# A nanobody against yeast profilin

The target was profilin from Saccharomyces cerevisiae: MSWQAYTDNLIGTGKVDKAVIYSRAGDAVWATSGGLSLQPNEIGEIVQGFDNPAGLQSNGLHIQGQKFMLLRADDRSIYGRHDAEGVVCVRTKQTVIIAHYPPTVQAGEATKIVEQLADYLIGVQY

The starting nanobody was: QVQLVESGGGMVQPGGSLRLSCAASGFTFSDGFLSWVRRAPGKGPEWVSSILIPGPFTLYADSVKGRFTISRDNAKNTLYLQMNSLKPEDTALYYCAKKYREDGVLKADWGQGTQVTVSS

Modelled complex:
Amino acid sequence: MSWQAYTDNLIGTGKVDKAVIYSRAGDAVWATSGGLSLQPNEIGEIVQGFDNPAGLQSNGLHIQGQKFMLLRADDRSIYGRHDAEGVVCVRTKQTVIIAHYPPTVQAGEATKIVEQLADYLIGVQY
Amino acid sequence: QVQLVESGGGMVQPGGSLRLSCAASGFTFSDGFLSWVRRAPGKGPEWVSSILIPGPFTLYADSVKGRFTISRDNAKNTLYLQMNSLKPEDTALYYCAKKYREDGVLKADWGQGTQVTVSS
Repeated sequence: MSWQAYTDNLIGTGKVDKAVIYSRAGDAVWATSGGLSLQPNEIGEIVQGFDNPAGLQSNGLHIQGQKFMLLRADDRSIYGRHDAEGVVCVRTKQTVIIAHYPPTVQAGEATKIVEQLADYLIGVQY
Repeated sequence: QVQLVESGGGMVQPGGSLRLSCAASGFTFSDGFLSWVRRAPGKGPEWVSSILIPGPFTLYADSVKGRFTISRDNAKNTLYLQMNSLKPEDTALYYCAKKYREDGVLKADWGQGTQVTVSS
């Protein structure tokens, strides 16, 4: 199974333009499409935010140096927004899926396809 | 060399069903993903559904989820779209596409499309 095919499939829907899959701890990149790459502190903030969102609530989240204001954070999902674009982060049993959507895509469309991938991965124990 | 040929379109009343087929030649279903994309009159392309190769992972647009089912038969090298509970807004030219990564670039091969018309 190619992890790259998952991120390519997300891009192929047209509902996100960048996607990356990290290990759940955020210490390894399993796949990336569209050139999405996070600095260690950026992925660290997100991974910690699933268990304790206080840092994200205070400071927002950062993707490739860009601050996104926190819209939602719980144990599975973290959503952020900057202007009309945004990010969707979803944690599964073994992964963190992170995707960016451009201003031309409605946030709900992007979140729905990322959550569908997360549901699938959880169902097959990833 | 790669060819994708759609079939199974036609005219059907609202609430009806159709099954589209996409026969592939010049390659086997191996790596990447297959998609159905539709173009309604006067509109741009709209992604409908995709299925991963290999594996059973499928995605659906919100507008068709629960009514359409994507599947494939590897032995026949054929992709399917089962469309149930059809609505007038499903009227469109339906294309299949194989999308794959080559040298870091996501590429696609497209079929010519098959017409689906849902009207009373």

The site lay on two helical stretches of profilin, one near each end of its chain. On the N-terminal helix, binder F33 in CDR1 packed against target D8 and N9. From CDR2, S50 hydrogen-bonded to target N9 and L52 rested on target A5 and Y6. CDR3 met target D8 through an R101 salt bridge and L106 packing, while framework W47 covered target T13.

Binder F57 spanned the helices, touching target Y6, L117 and Y120. Along the C-terminal helix, binder P56 met target Y120, binder L59 and Y60 met target Q116, and binder D62 paired with target K112.

Residues are numbered sequentially along each chain, without an antibody scheme. None of these binders was made or assayed; all structures and binding effects are predictions.

## CDR2 and its neighbours across the helices

Trial 1 combined L52T, G55S and V105E, for a predicted gain over the start. Threonine 52 kept leucine's contact with target A5 but exchanged Y6 for N9. Serine 55 brushed target M1, Y6 and Y120, where glycine had made no lasting contact, and position 105 stayed out of the interface. No single substitution could be credited, and all three entered the baseline, the best design so far.

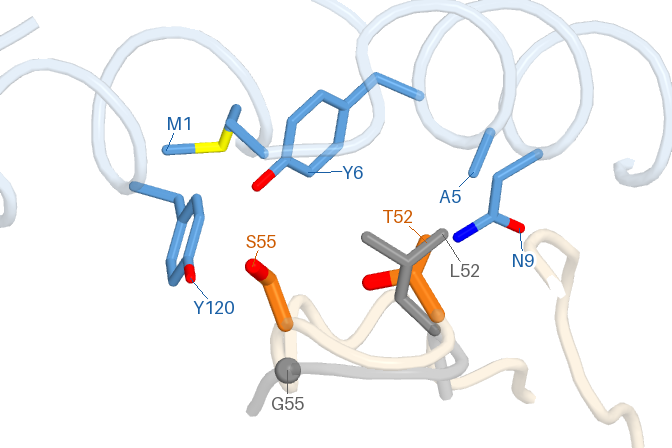
L52T and G55S near target M1, A5, Y6, N9 and Y120, with old side chains gray, new ones orange and target residues blue. In every panel, a dashed line is a polar contact in that particular model; the description keeps to bonds found in a majority of the models.

In trial 2, F33H, T52W and F57L brought a large predicted loss. The old side chains had covered target A5, Y6, D8, N9 and G12 and reached the C-terminal helix, but the variant could not be placed reliably. Tryptophan may have crowded position 52, though replacing the phenylalanines could have mattered as much.

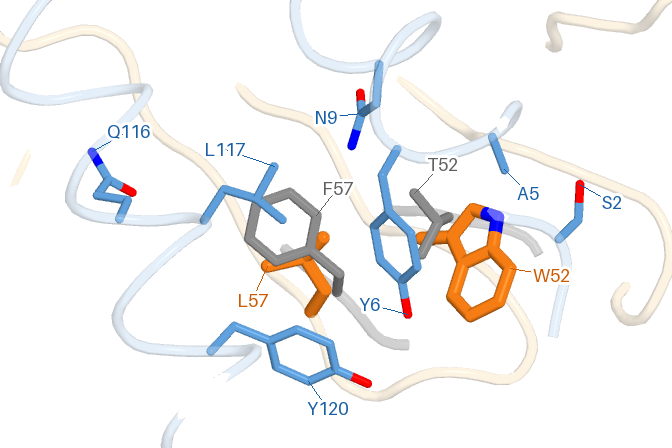
F57L and T52W with target A5, Y6, N9, L117 and Y120.

Trial 3, the reversion T52L, was predicted to be helpful. Leucine kept target A5 and N9 and recovered Y6, while binder S55 now hydrogen-bonded to target Y6 and Y120. The longer nonpolar side chain probably fitted the tyrosine better and settled the loop, suggesting that the first gain had come despite L52T. The new baseline was the starting sequence plus G55S and V105E.

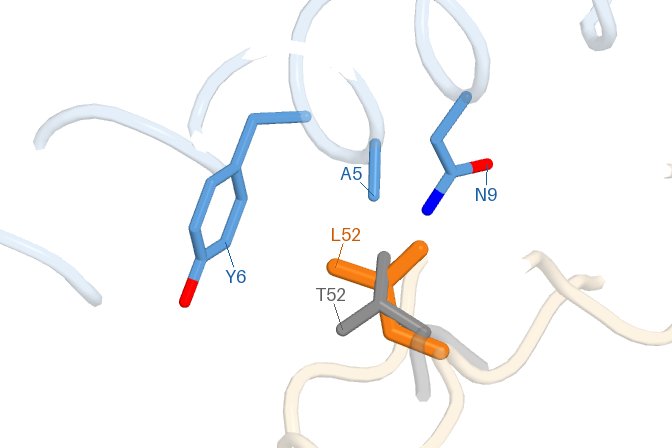
T52L with target A5, Y6 and N9.

Trial 4 introduced S50H, L52I and R101H and was predicted to be very harmful. In the baseline, these positions supplied a hydrogen bond to target N9, packing around target Y6 and the salt bridge to target D8. Histidine is much bulkier than serine, and shorter and less often charged than arginine, but without a dependable pose the cause stayed open.

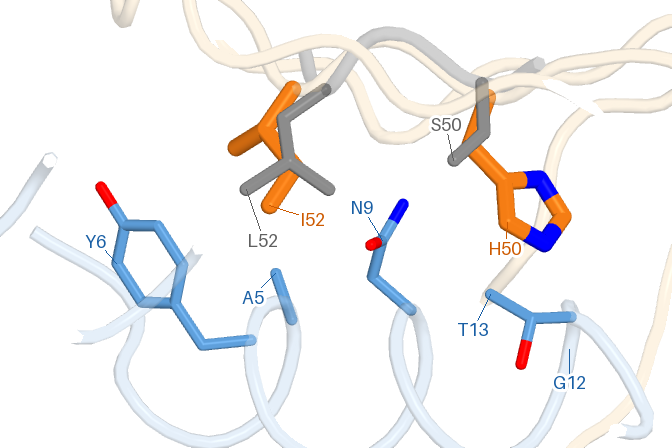
L52I and S50H with target A5, Y6, N9, G12 and T13.

F57L, L59F and R101H, in trial 5, gave a large predicted loss. Binder F57 had bridged the helices, L59 had lain against target I113 and Q116, and R101 had held target Q4 and D8. No convincing complex emerged, perhaps because the hold on both helices was disturbed at once.

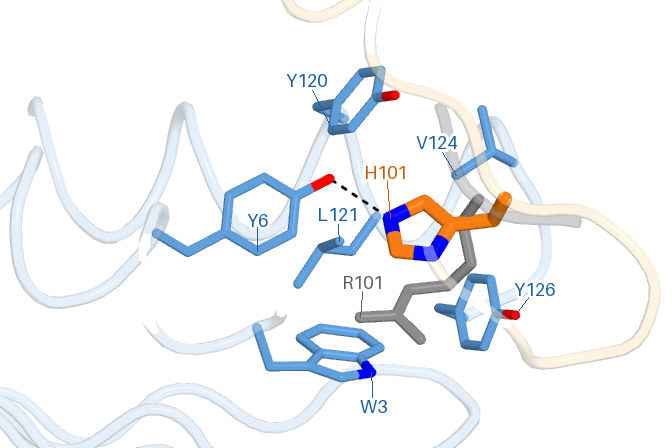
R101H, with the old binder laid onto the new pose, and target W3, Y6, Y120, L121, V124 and Y126.

## Around target D8 and the interface rim

Trial 6 made D31S, which was predicted to be harmless but no improvement. Neither side chain held a steady contact with profilin, consistent with a tolerant rim position. Binder W47 picked up target K15 without evident benefit, and the baseline kept D31.

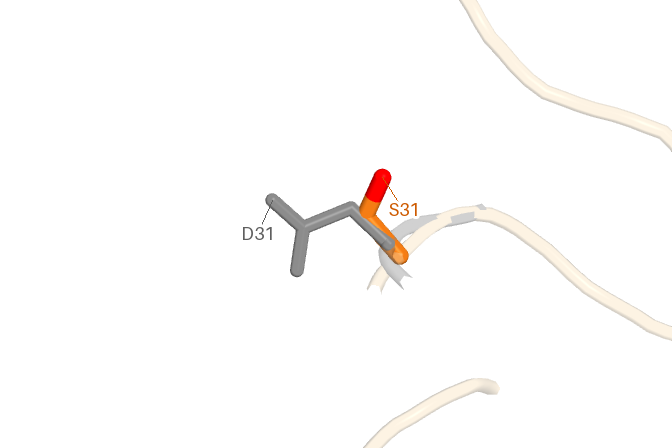
D31S, with no target residue close enough to be drawn.

Trial 7, L106H, produced a large predicted loss. Histidine packed against target D8 as leucine had, so the local contact did not explain it. Farther away, binder L52 lost target A5, S55 lost its bond to target Y6 and L59 left target I113, while CDR2 gained contacts with target M1. The polar ring may have shifted how the whole nanobody sat.

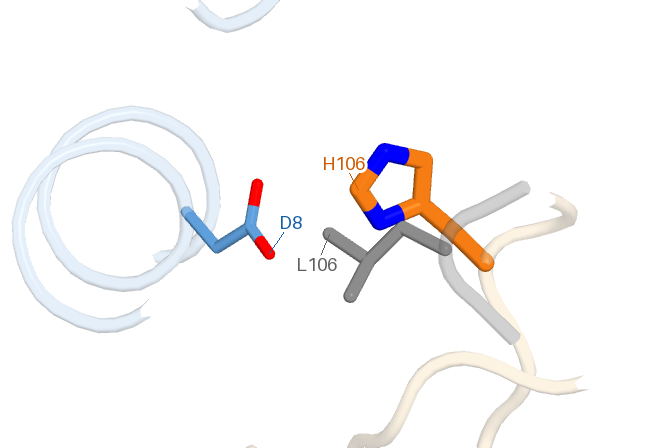
L106H beside target D8.

Trial 8 paired F33Y with S55I and was predicted to be strongly harmful. Tyrosine retained the packing on target D8, N9 and G12 and added a hydrogen bond to the D8 backbone. Isoleucine, lacking a hydroxyl, gave up serine's bonds to target Y6 and Y120 and touched M1 instead. The added bond did not rescue the pair, although neither substitution's share was isolated.

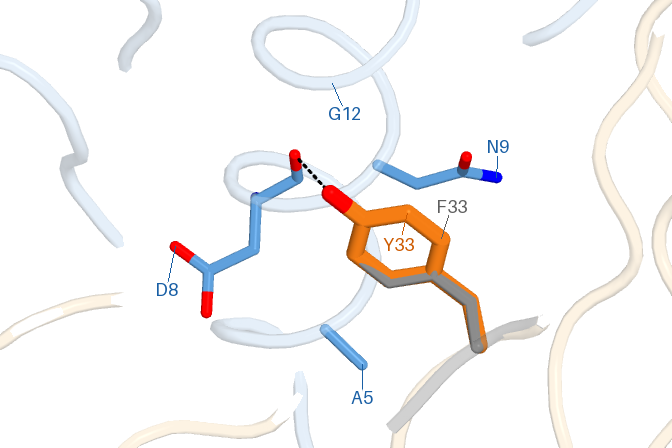
F33Y with target A5, D8, N9 and G12.

With F33Y, S55G and R101S, trial 9 ended in a large predicted loss. There was no trustworthy pose to inspect. The substitutions removed the hydroxyl that had bonded to the target tyrosines and the charge that had paired with target D8, either of which could have contributed.

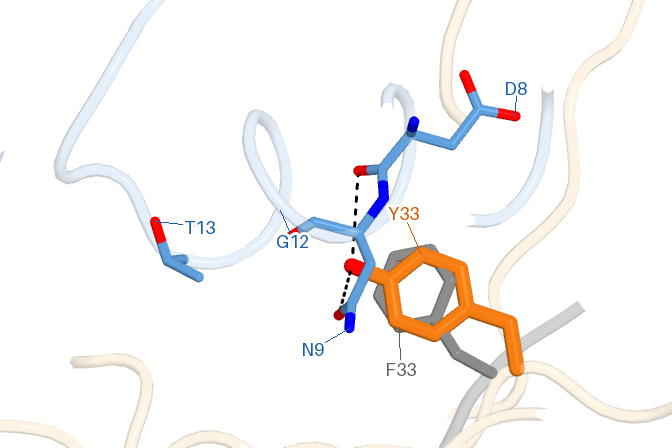
F33Y with target D8, N9, G12 and T13.

Trial 10, A108S, left predicted binding about unchanged. Neither residue engaged profilin. Elsewhere, binder D31 gained a hydrogen bond to the backbone of target S2, while framework contacts with target I113 and Q116 dropped away. The substitution was not carried forward.

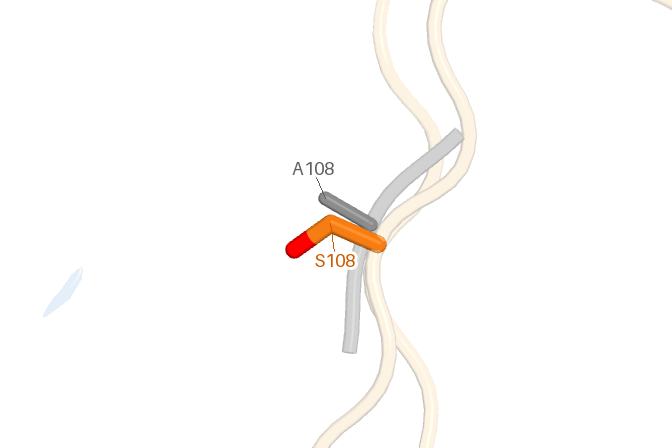
A108S, with no target residue near enough to be shown.

R101W, alone in trial 11, was predicted to be very harmful. Tryptophan lay against target Q4, A5 and D8 and even hydrogen-bonded to D8, but the salt bridge was gone, and binder L106 lost its contact with that aspartate. A neutral, bulky ring was apparently a poor substitute for a flexible positive side chain beside this carboxylate.

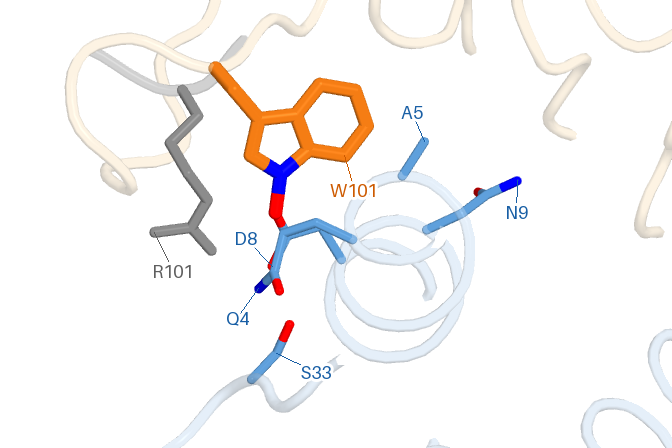
R101W with target Q4, A5, D8, N9 and S33.

## The CDR2 turn, target tyrosines and flanking loops

Trial 12 made S55V, a predicted loss. Valine packed against target M1 and Y6 in place of serine's hydrogen bonds to Y6 and Y120. Because this substitution came alone, it suggested that the tyrosines were better served here by a small polar partner than by extra nonpolar surface.

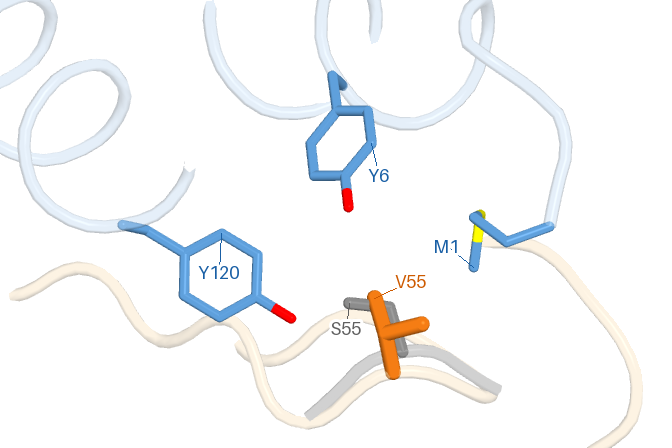
S55V with target M1, Y6 and Y120.

In trial 13, F57M and L106K together caused a large predicted loss. Binder F57 had rested among target Y6, Q116, L117 and Y120, and L106 against target D8; the variant had no reliable placement. Lysine might have seemed a natural partner for the aspartate, but its effect could not be separated from losing the aromatic ring.

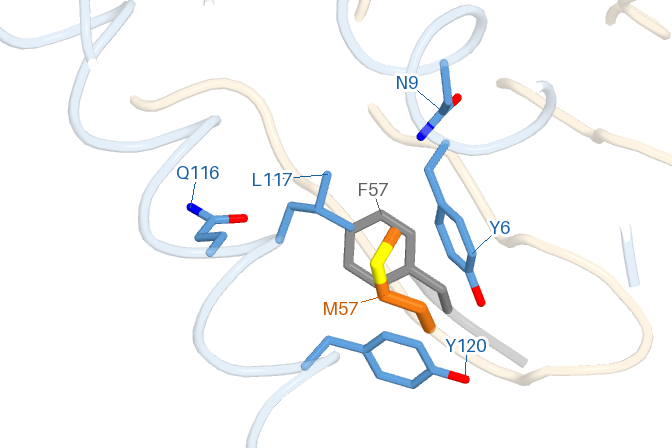
F57M with target Y6, N9, Q116, L117 and Y120.

Trial 14 combined I53V and P54D and yielded a predicted gain. Neither position touched profilin steadily before or after. Binder P56 regained target Y120 while F57 lost target Q116, which hardly explained the result. Replacing a proline may have let the turn settle differently, but neither substitution was tried alone. Both joined the baseline.

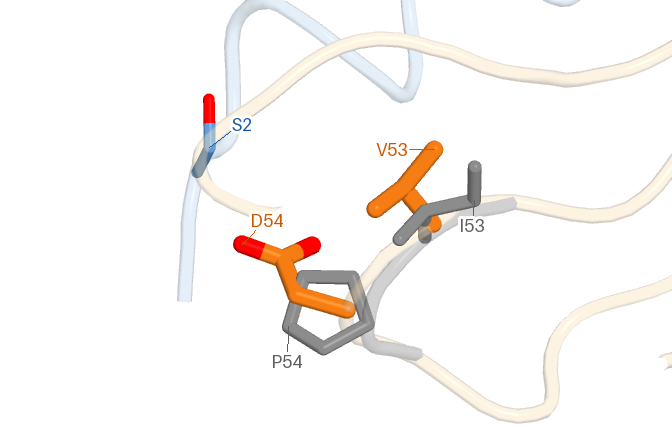
P54D and I53V with target S2.

Trial 15 brought in L52A, K99Y and R101W, for a large predicted loss. Tyrosine 99 packed and hydrogen-bonded at target G12, which lysine had only grazed. However, alanine 52 gave up target A5, Y6 and N9, and tryptophan 101 again replaced the salt bridge to target D8 with a hydrogen bond and packing. Binder S55 also lost its bonds to the target tyrosines, so the damage probably had several sources.

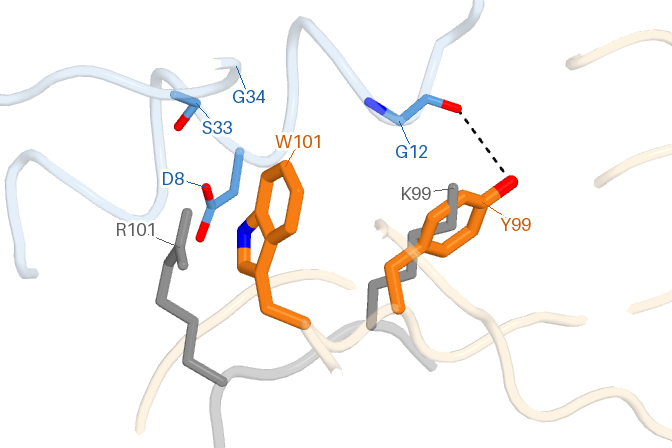
R101W and K99Y, with the old binder laid onto the new pose, and target D8, G12, S33 and G34.

S55I, in trial 16, was predicted to be harmful. Isoleucine leaned on target Y6 but could not reproduce serine's hydrogen bonds to Y6 and Y120. New CDR3 contacts with target I11, G12 and S33 did not compensate. As with valine, the likely problem was a branched hydrocarbon where a hydroxyl had fitted.

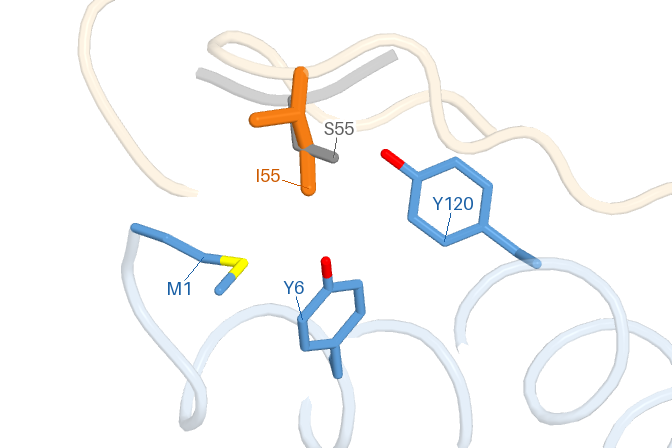
S55I with target M1, Y6 and Y120.

Trial 17 isolated L52A and gave a predicted loss. Where leucine had covered target A5, Y6 and N9, alanine scarcely reached N9. The hydrogen bonds from binder S50 to target N9 and from binder S55 to the target tyrosines vanished too. Together with the threonine result, this suggested that leucine both filled space and positioned its polar neighbours.

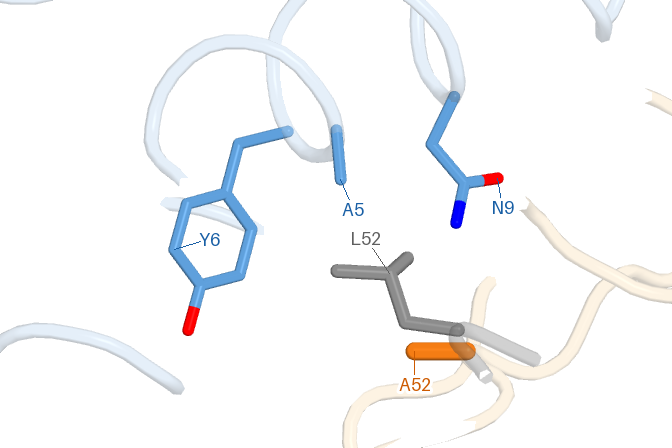
L52A with target A5, Y6 and N9.

Trial 18, comprising F33S, F57L and K99L, was predicted to be harmful. Serine 33 traded ring packing for a hydrogen bond to target N9, and leucine 57 kept target Y6 and Y120 but missed L117. Leucine 99 settled against target D8 and N9, perhaps partly filling in for F33. Binder S50 and S55 meanwhile lost their bonds to target N9 and Y6, respectively.

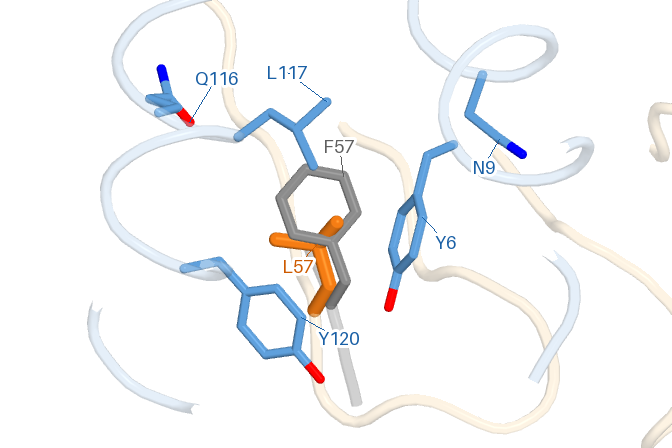
F57L with target Y6, N9, Q116, L117 and Y120.

Trial 19 joined P56V to L106A, and the predicted loss was large. Proline had touched target Y120 and leucine target D8, and the variant could not be positioned with confidence. A looser CDR2 turn, reduced CDR3 packing or both may have been responsible. The baseline stood.

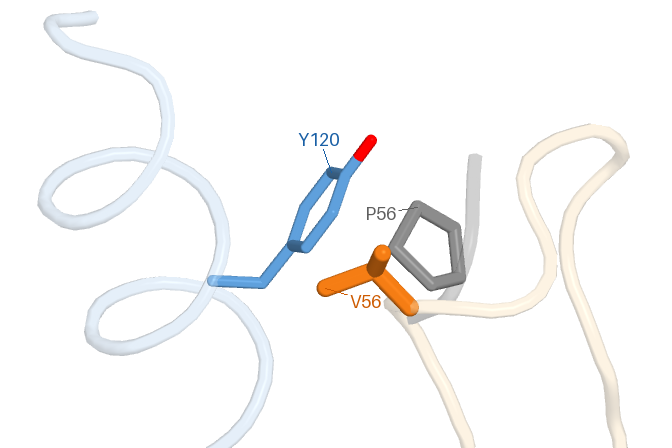
P56V, with the old binder laid onto the new pose, and target Y120.

## The whole interface

The best design overall came from trial 14: QVQLVESGGGMVQPGGSLRLSCAASGFTFSDGFLSWVRRAPGKGPEWVSSILVDSPFTLYADSVKGRFTISRDNAKNTLYLQMNSLKPEDTALYYCAKKYREDGELKADWGQGTQVTVSS

It carried I53V, P54D, G55S and V105E, a large predicted gain over the start, and its interface was modelled with confidence. Of the changed residues, only S55 contacted profilin steadily.

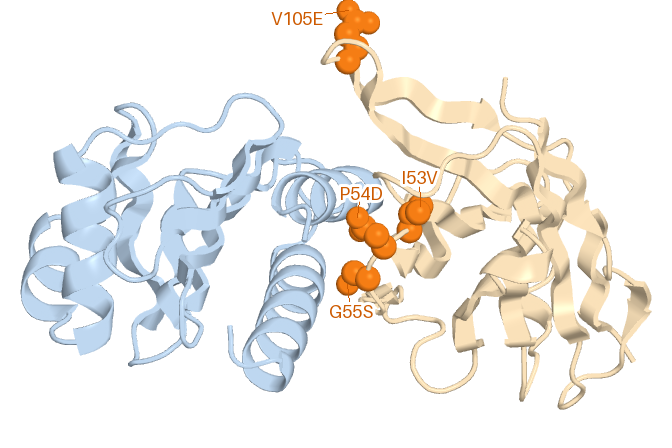
The final complex, with profilin pale blue, the nanobody pale orange and side chains that differ from the start as orange spheres.

Around target Y6 and Y120, the predictions favored leucine at binder position 52 and a small hydroxyl-bearing serine at 55. Threonine or alanine at 52 and valine or isoleucine at 55 were choices to avoid. At target D8, they favored a positive arginine at binder 101 with an aliphatic leucine at 106; tryptophan at the former and histidine at the latter were very costly even though each still touched the aspartate.

The favored design also kept aromatic F33 on the N-terminal helix, F57 across both helices, S50 bonded to target N9, and nonpolar P56 and L59 against the C-terminal helix. Those binder positions were changed only in combinations, all predicted losses, so their individual requirements remained less certain. Framework W47, Y60, D62 and K65 extended the modelled interface but were never varied, while positions 31 and 108 tolerated serine. Overall, the predictions favored preserving close packing around the salt bridge and the serine hydrogen bonds over trading those interactions for new contacts.